# Substitutions in an antibody Fv against a Bdellovibrionales TUDOR domain protein

The target was a hypervirulence associated protein TUDOR domain-containing protein from Bdellovibrionales, possibly a single domain of it: MKPFKVHDKVQWQWLGRAIVGTVEEVYLESVTRIIKGKSITRHGSPEKPAYLVKSEAGNEALKLHTELQPHKKSKSPFKIFSDE

The starting antibody Fv was: VH: QVQLVQSGAEVKKPGSSVKVSCKASGYRATYYQLHWVRQAPGQGLEWMGWILMALDQTQYNEKFKGRVTITADKSTSTAYMELSSLRSEDTAVYYCARKGNIFDYWGQGTTVTVSS VL: DIQMTQSPSSLSASVGDRVTITCKASQNINLQLAWYQQKPGKAPKSLISSASTLQSGVPSRFSGSGSGTDFTLTISSLQPEDFATYFCQQYYSTPLTFGQGTKVEIK

This is the structural model for those sequences.
Amino acid sequence: MKPFKVHDKVQWQWLGRAIVGTVEEVYLESVTRIIKGKSITRHGSPEKPAYLVKSEAGNEALKLHTELQPHKKSKSPFKIFSDE
Amino acid sequence: QVQLVQSGAEVKKPGSSVKVSCKASGYRATYYQLHWVRQAPGQGLEWMGWILMALDQTQYNEKFKGRVTITADKSTSTAYMELSSLRSEDTAVYYCARKGNIFDYWGQGTTVTVSS
Amino acid sequence: DIQMTQSPSSLSASVGDRVTITCKASQNINLQLAWYQQKPGKAPKSLISSASTLQSGVPSRFSGSGSGTDFTLTISSLQPEDFATYFCQQYYSTPLTFGQGTKVEIK
């Protein structure tokens, strides 16, 4: 699966729920970000990039390439888990 | 040691274009976003866009849409920022900067003066 | 776009003074706030990331605090080499935006 680009719509799992969001940054080296007061580290590489993703509610997460799936637009009404 | 070395100062006429170079060394330059930020005289800093050379990804500030193009030569680890249709308000110092989480290394700046 | 408003625009202080600069974001940026120092004729130098994380080599008299929309840079005991302009910058979303700067002058 090709590396995601900034602005790609993606989804990931959080507490058994699908969270929809957008790729905000791509990291091809190790990255540490402070998110909600916690230091989060992911070890990105060109083969397995790390990504800063942002949910529709503006919540941030650091995810590895294998933790993300592309998100296709859905006709589902308002059930979007953007806060998680 | 990380270095970002930019091309020299430029004097341009309105309506023309300018292309500023930024040669990166001392790190895996193609793996980090390289940003362009400008500063007009006596003014603050204004973000223009970035390139991630390894993935050929770019993003631009919409304020400059249609006028700014960021390119790179991966073999020389050199980025280029071209600004077209120059106006007097484009007179500024143009910086390249490496982004880790924030802009941790900056080029020396390139002064571009747009005057008739 | 997220506007960043710094205050004051300038200040004068004596060596040894405690200096406080504030930065307000027009919307929540969580902790994604950086501070930079710039001296005349030089590129900016990073001081603080994530609102409060001191960058390597930055003297401990510099500190940052805040989250959400309200942020503060503090210099606990001003030194002659701290004469500079200071910028906050949000990196929560593009376009990346900077405050207009605070010029610190030594009396």

The site consisted mostly of target strands. The heavy chain covered the target from Glu25 to Arg33, along with Pro46 and the stretch from Pro3 to His7. The light chain met target Arg33, Ile34, Lys54, Gly58 and Glu60. Numbering runs sequentially along each chain and follows no antibody scheme.

All complexes were modelled and all binding outcomes predicted from them; nothing was measured.

## Heavy-chain N101L

Heavy-chain Asn101, in CDR-H3, hydrogen-bonded to the backbone of target Thr32 and lay against Arg33. Introducing N101L was predicted to lower binding, so the starting design remained the running best. Leucine kept the Arg33 contact without the hydrogen bond, and light-chain Tyr92 lost its bond to target Gly58. Leucine may have fitted this polar spot poorly, though neither lost bond was necessarily the cause.

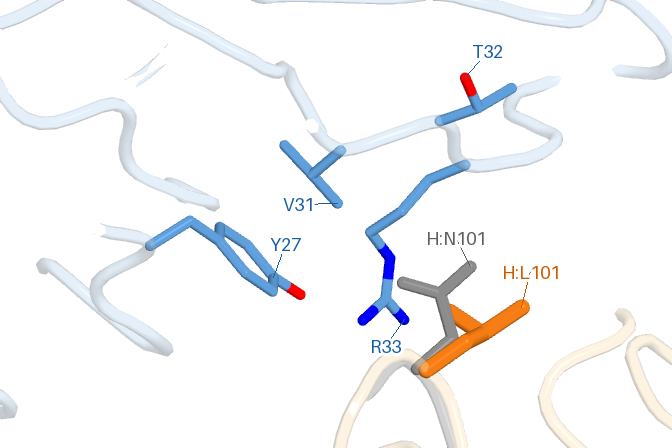
Heavy-chain N101L, with the old side chain gray, the new one orange, and target Tyr27, Val31, Thr32 and Arg33 blue. Dashes in these pictures mark polar contacts in a single prediction; the text goes by what most predictions agree on, which may be fewer bonds.

## Heavy-chain L55D

Heavy-chain Leu55, in CDR-H2, rested on target Pro3 and Leu28. L55D rendered the Fv far less potent in predicted binding and was dropped. The variant could not be placed reliably on the target, so its contacts were uncertain. A carboxylate would probably pay heavily for shedding water against this nonpolar patch.

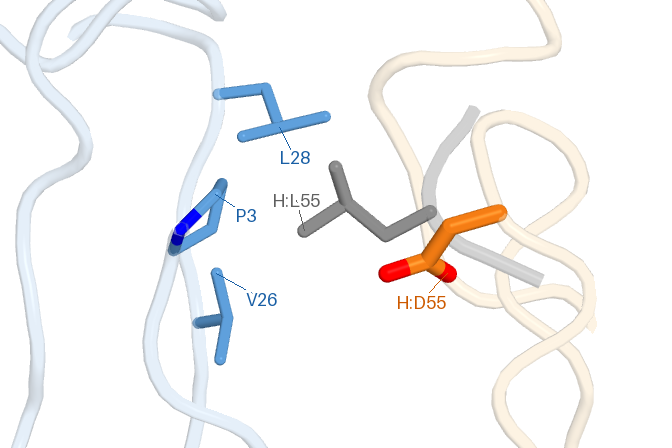
Heavy-chain L55D laid onto the earlier design's pose, beside target Pro3, Val26 and Leu28.

## Light-chain Y91W

Light-chain Tyr91, in CDR-L3, leaned on target Arg33. In modelled binding, Y91W made the variant far inferior to the running best, which stood. Tryptophan still reached Arg33, but heavy-chain Gln33 lost target Glu25, and heavy-chain Asn101 lost its bond to target Thr32. The larger ring may have crowded the neighbouring heavy-chain loops.

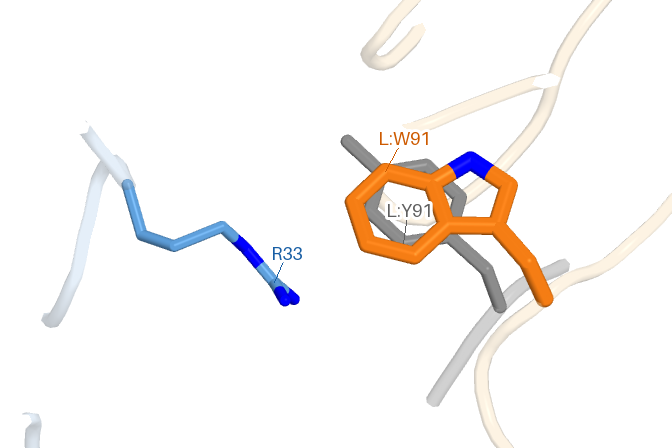
Light-chain Y91W beside target Arg33.

## Heavy-chain N101H/light-chain Y92R

This variant replaced heavy-chain Asn101, at target Thr32 and Arg33, and light-chain Tyr92 in CDR-L3. The tyrosine lay against target Lys54 and Glu60, and made backbone-mediated hydrogen bonds with Lys54 and Gly58. Against the running best, N101H/Y92R lowered predicted affinity sharply and was discarded.

Histidine bonded to target Glu25 and stayed on Arg33, but arginine only grazed target His7 and Glu24, suggesting a shifted pose. Neither substitution could be blamed alone.

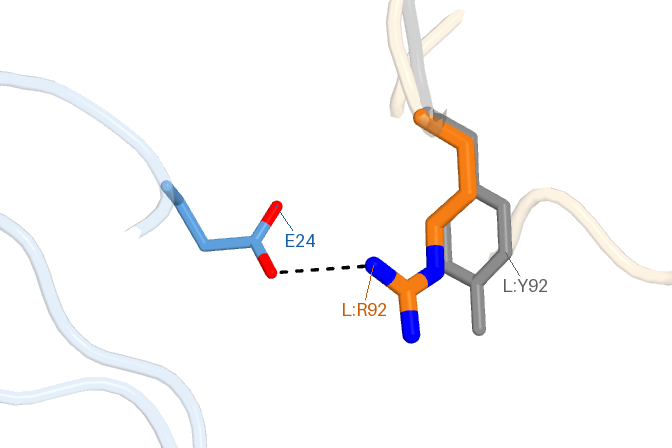
Light-chain Y92R near target Glu24, with the old binder laid onto the new pose.

## Heavy-chain Y31R/G100H

Heavy-chain Tyr31, in CDR-H1, covered target Leu28, Glu29 and Pro46, while heavy-chain Gly100, in CDR-H3, scarcely reached target Glu25 and Tyr27. Introducing Y31R/G100H was predicted to raise binding, and the variant became the running best.

Arginine kept the tyrosine's contacts and added a salt bridge to Glu29. Histidine bonded to the backbone of target Ser30 and touched Val31, while heavy-chain Asn101 gained bonds to target Tyr27 and Arg33. Charge pairing and a better-filled interface could both have contributed.

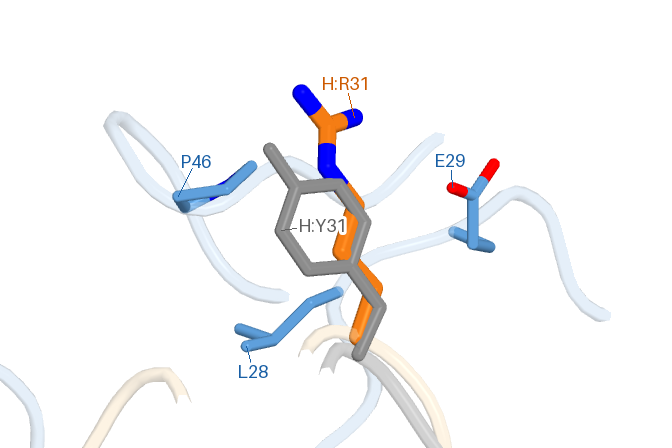
Heavy-chain Y31R beside target Leu28, Glu29 and Pro46.

## Heavy-chain K99R/light-chain N30Y

Heavy-chain Lys99, in CDR-H3, formed a salt bridge with target Glu25 close to the like-charged Arg33. Light-chain Asn30, in CDR-L1, hydrogen-bonded to target Glu60. K99R/N30Y left the Fv far less potent in computed binding and was rejected.

Arginine had the same charged neighbours as lysine, whereas tyrosine gave up Glu60 and merely brushed target Lys36. Added bulk at either position might have hurt, but the contacts did not explain so large a loss.

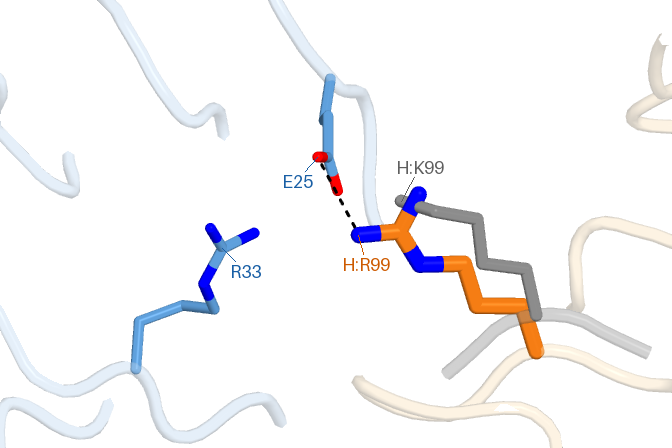
Heavy-chain K99R beside target Glu25 and Arg33.

## Light-chain N30M

Here light-chain Asn30, a hydrogen-bond partner of target Glu60, changed alone. In predicted binding, N30M put the variant about on par with the running best, and it was not adopted. Methionine lost the bond and only skimmed target Gly58, so that bond appeared dispensable.

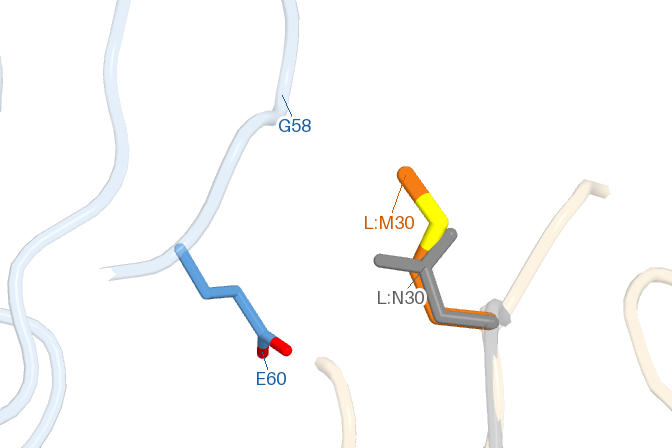
Light-chain N30M near target Gly58 and Glu60.

## Heavy-chain L55I/Q57M

In CDR-H2, heavy-chain Leu55 touched target Pro3 and Leu28, while heavy-chain Gln57 bonded to the backbone of target Phe4 and lay along Lys5. L55I/Q57M kept predicted affinity near that of the running best and was not carried forward.

Isoleucine preserved leucine's contacts, and methionine settled on Pro3 and Lys5. Nearby, heavy-chain Gln59 lost a bond to target His7 as heavy-chain Gln33 gained one to target Val26. Such exchanges may have roughly cancelled, with the nonpolar patch still covered.

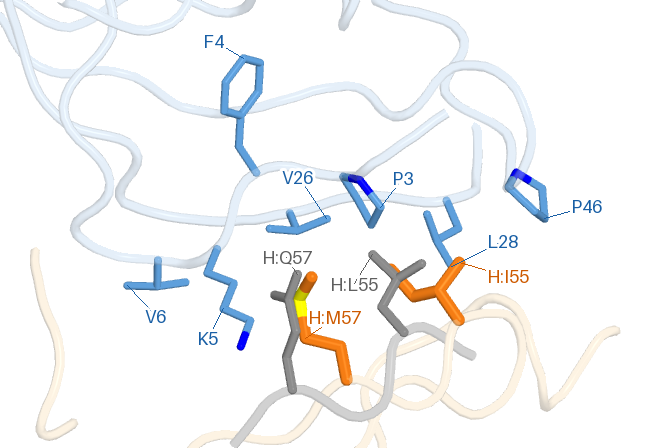
Heavy-chain L55I/Q57M beside target Pro3, Phe4, Lys5, Val6 and Leu28.

## Heavy-chain R28K/N101R

Heavy-chain Arg28, in CDR-H1, made a salt bridge with target Glu29, and heavy-chain Asn101 bonded to target Tyr27, Thr32 and Arg33. Introducing R28K/N101R was predicted to lower binding greatly, and both were dropped.

Lysine barely reached Glu29. The new arginine kept the Thr32 bond and lay against Arg33, but lost the other hydrogen bonds. A long, positive side chain beside Arg33 was a plausible liability, although the pairing left that unproven.

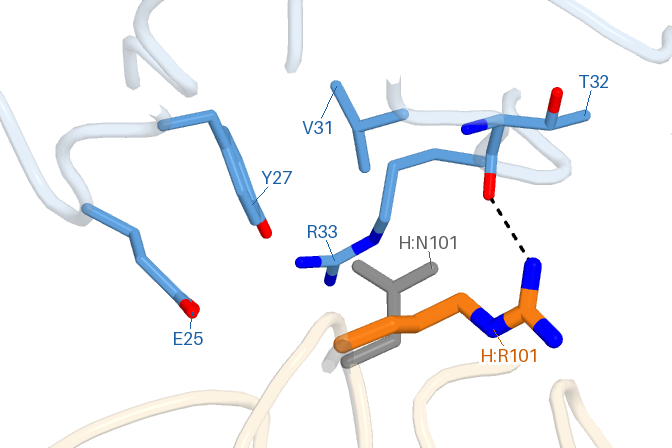
Heavy-chain N101R among target Glu25, Tyr27, Val31, Thr32 and Arg33.

## Heavy-chain Y32I/light-chain Y92R

Heavy-chain Tyr32, in CDR-H1, touched target Glu29, and light-chain Tyr92 engaged target Lys54, Gly58 and Glu60. Y32I/Y92R was expected to render the Fv less potent at binding, so the running best stood.

Isoleucine kept Glu29. Arginine retained the Gly58 bond but lost the ring's packing and brought positive charge near Lys54. With both Y92R variants faring poorly, suspicion fell on that substitution, though neither isolated it.

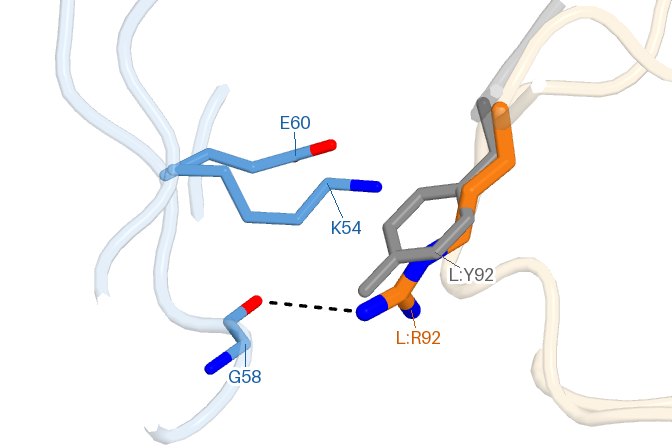
Light-chain Y92R beside target Lys54, Gly58 and Glu60.

## Heavy-chain A54Y

Heavy-chain Ala54, in CDR-H2, made only glancing contact with target Leu28. In modelled binding, A54Y made the variant superior to the running best, which it replaced.

The ring lay across target Leu28 and Pro46, probably burying nonpolar surface beyond alanine's reach. Its neighbours adjusted: heavy-chain Leu52 left target Val26 and Leu28, heavy-chain Leu55 moved from Leu28 to Val26, and heavy-chain Gln57 gained a bond to the backbone of target Val6.

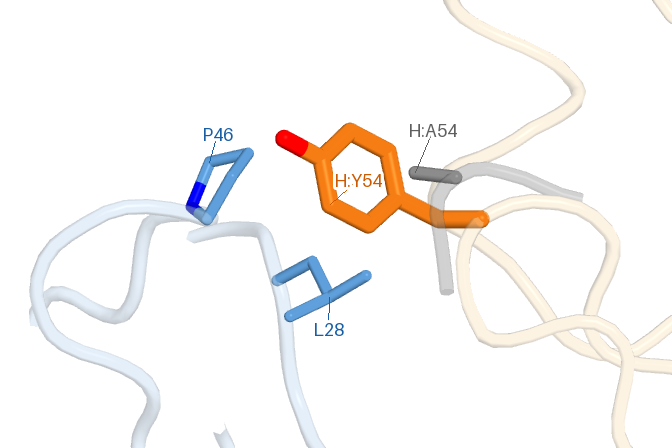
Heavy-chain A54Y beside target Leu28 and Pro46.

## Heavy-chain N101P/light-chain Y91I

Heavy-chain Asn101 and light-chain Tyr91 both rested on target Arg33, with the asparagine still bonded to target Thr32. Relative to the running best, N101P/Y91I raised predicted affinity, and both substitutions were carried forward.

Proline kept Arg33 without the Thr32 bond, and isoleucine hardly touched Arg33. Meanwhile heavy-chain His100 gained target Tyr27, and heavy-chain Leu52 recovered target Val26 and Leu28. Proline may have stiffened CDR-H3 in a useful shape, or the smaller isoleucine may have let the Fv settle closer; their effects could not be separated.

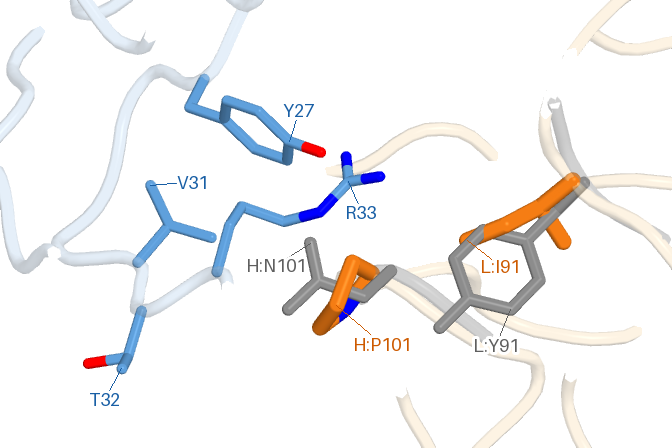
Heavy-chain N101P/light-chain Y91I near target Tyr27, Val31, Thr32 and Arg33.

## Heavy-chain R28I

Heavy-chain Arg28 shared target Glu29 with heavy-chain Arg31, each forming a salt bridge. Introducing R28I was predicted to leave binding essentially intact, and the running best was retained. Isoleucine made almost no contact with Glu29, so the bridge from heavy-chain Arg31 was perhaps sufficient.

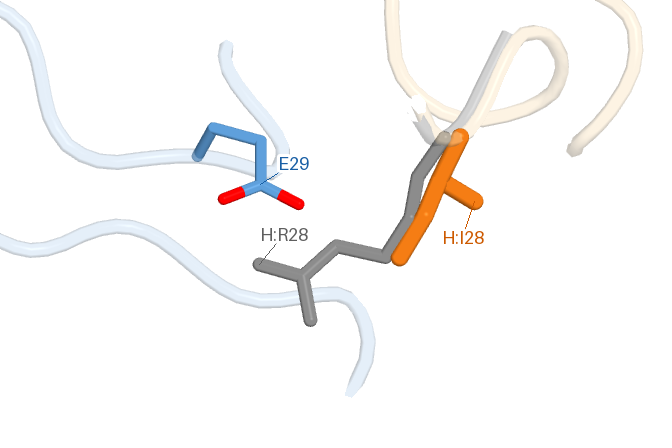
Heavy-chain R28I near target Glu29.

## Light-chain L31E

Light-chain Leu31, in CDR-L1, just grazed target Ile34 and Gly37. L31E left the Fv about equally potent in computed binding and was not kept. Glutamate contacted target Ile34 and Ile35 and bonded to the Lys36 backbone, but also approached target Glu60. Repulsion may have offset the new contacts.

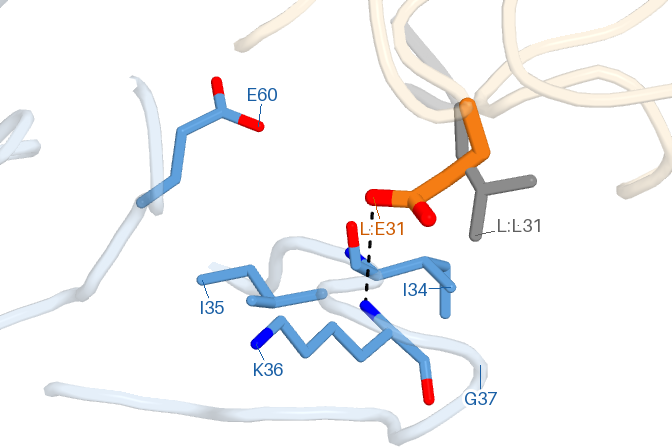
Light-chain L31E beside target Ile34, Ile35, Lys36, Gly37 and Glu60.

## Heavy-chain R28N/R31G

Heavy-chain Arg28 and Arg31 both paired with target Glu29, and the latter also covered target Leu28 and Pro46. In predicted binding, R28N/R31G made the variant far inferior to the running best, and it was discarded.

Both replacements were nearly out of contact, and heavy-chain Leu52 and His100 lost packing too. Since Arg28 alone had been expendable, the likelier cause was losing Arg31, or both salt bridges at once.

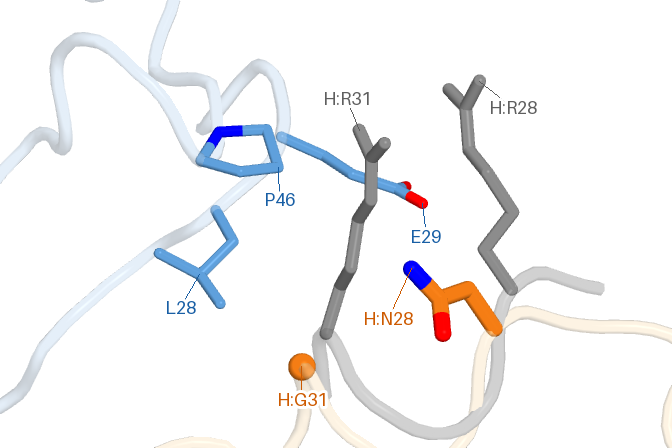
Heavy-chain R28N/R31G near target Leu28, Glu29 and Pro46.

## The resulting design and what the target wanted

The overall best combined heavy-chain Y31R/A54Y/G100H/N101P with light-chain Y91I. It was predicted to bind far better than the start, with a confidently modelled interface.

Its sequence was: VH: QVQLVQSGAEVKKPGSSVKVSCKASGYRATRYQLHWVRQAPGQGLEWMGWILMYLDQTQYNEKFKGRVTITADKSTSTAYMELSSLRSEDTAVYYCARKHPIFDYWGQGTTVTVSS VL: DIQMTQSPSSLSASVGDRVTITCKASQNINLQLAWYQQKPGKAPKSLISSASTLQSGVPSRFSGSGSGTDFTLTISSLQPEDFATYFCQQIYSTPLTFGQGTKVEIK

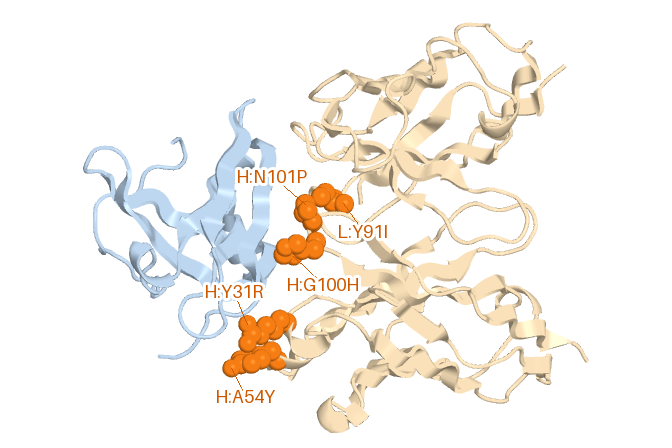
The whole final complex, with the target pale blue, the binder pale orange and the side chains that differ from the start as orange spheres.

The predictions favored nonpolar cover for target Pro3, Val26, Leu28 and Pro46, supplied by an aromatic ring at heavy-chain 54 and aliphatic side chains at heavy-chain 52 and 55. They also favored a positive partner for target Glu29, with arginine at heavy-chain 31 apparently enough.

Around target Arg33, the preferred combination was heavy-chain His100 and Pro101 with isoleucine at light-chain 91, while heavy-chain Lys99 paired with target Glu25. Tyrosine at light-chain 92 seemed worth keeping against target Lys54 and Glu60. Heavy-chain 28 and 57 and light-chain 30 and 31 tolerated some change.

The predictions argued against aspartate at heavy-chain 55, leucine at heavy-chain 101 and tryptophan at light-chain 91. Less certainly, because the evidence came from paired substitutions, they disfavored arginine at heavy-chain 99 or 101 or light-chain 92, and leaving target Glu29 without a salt bridge.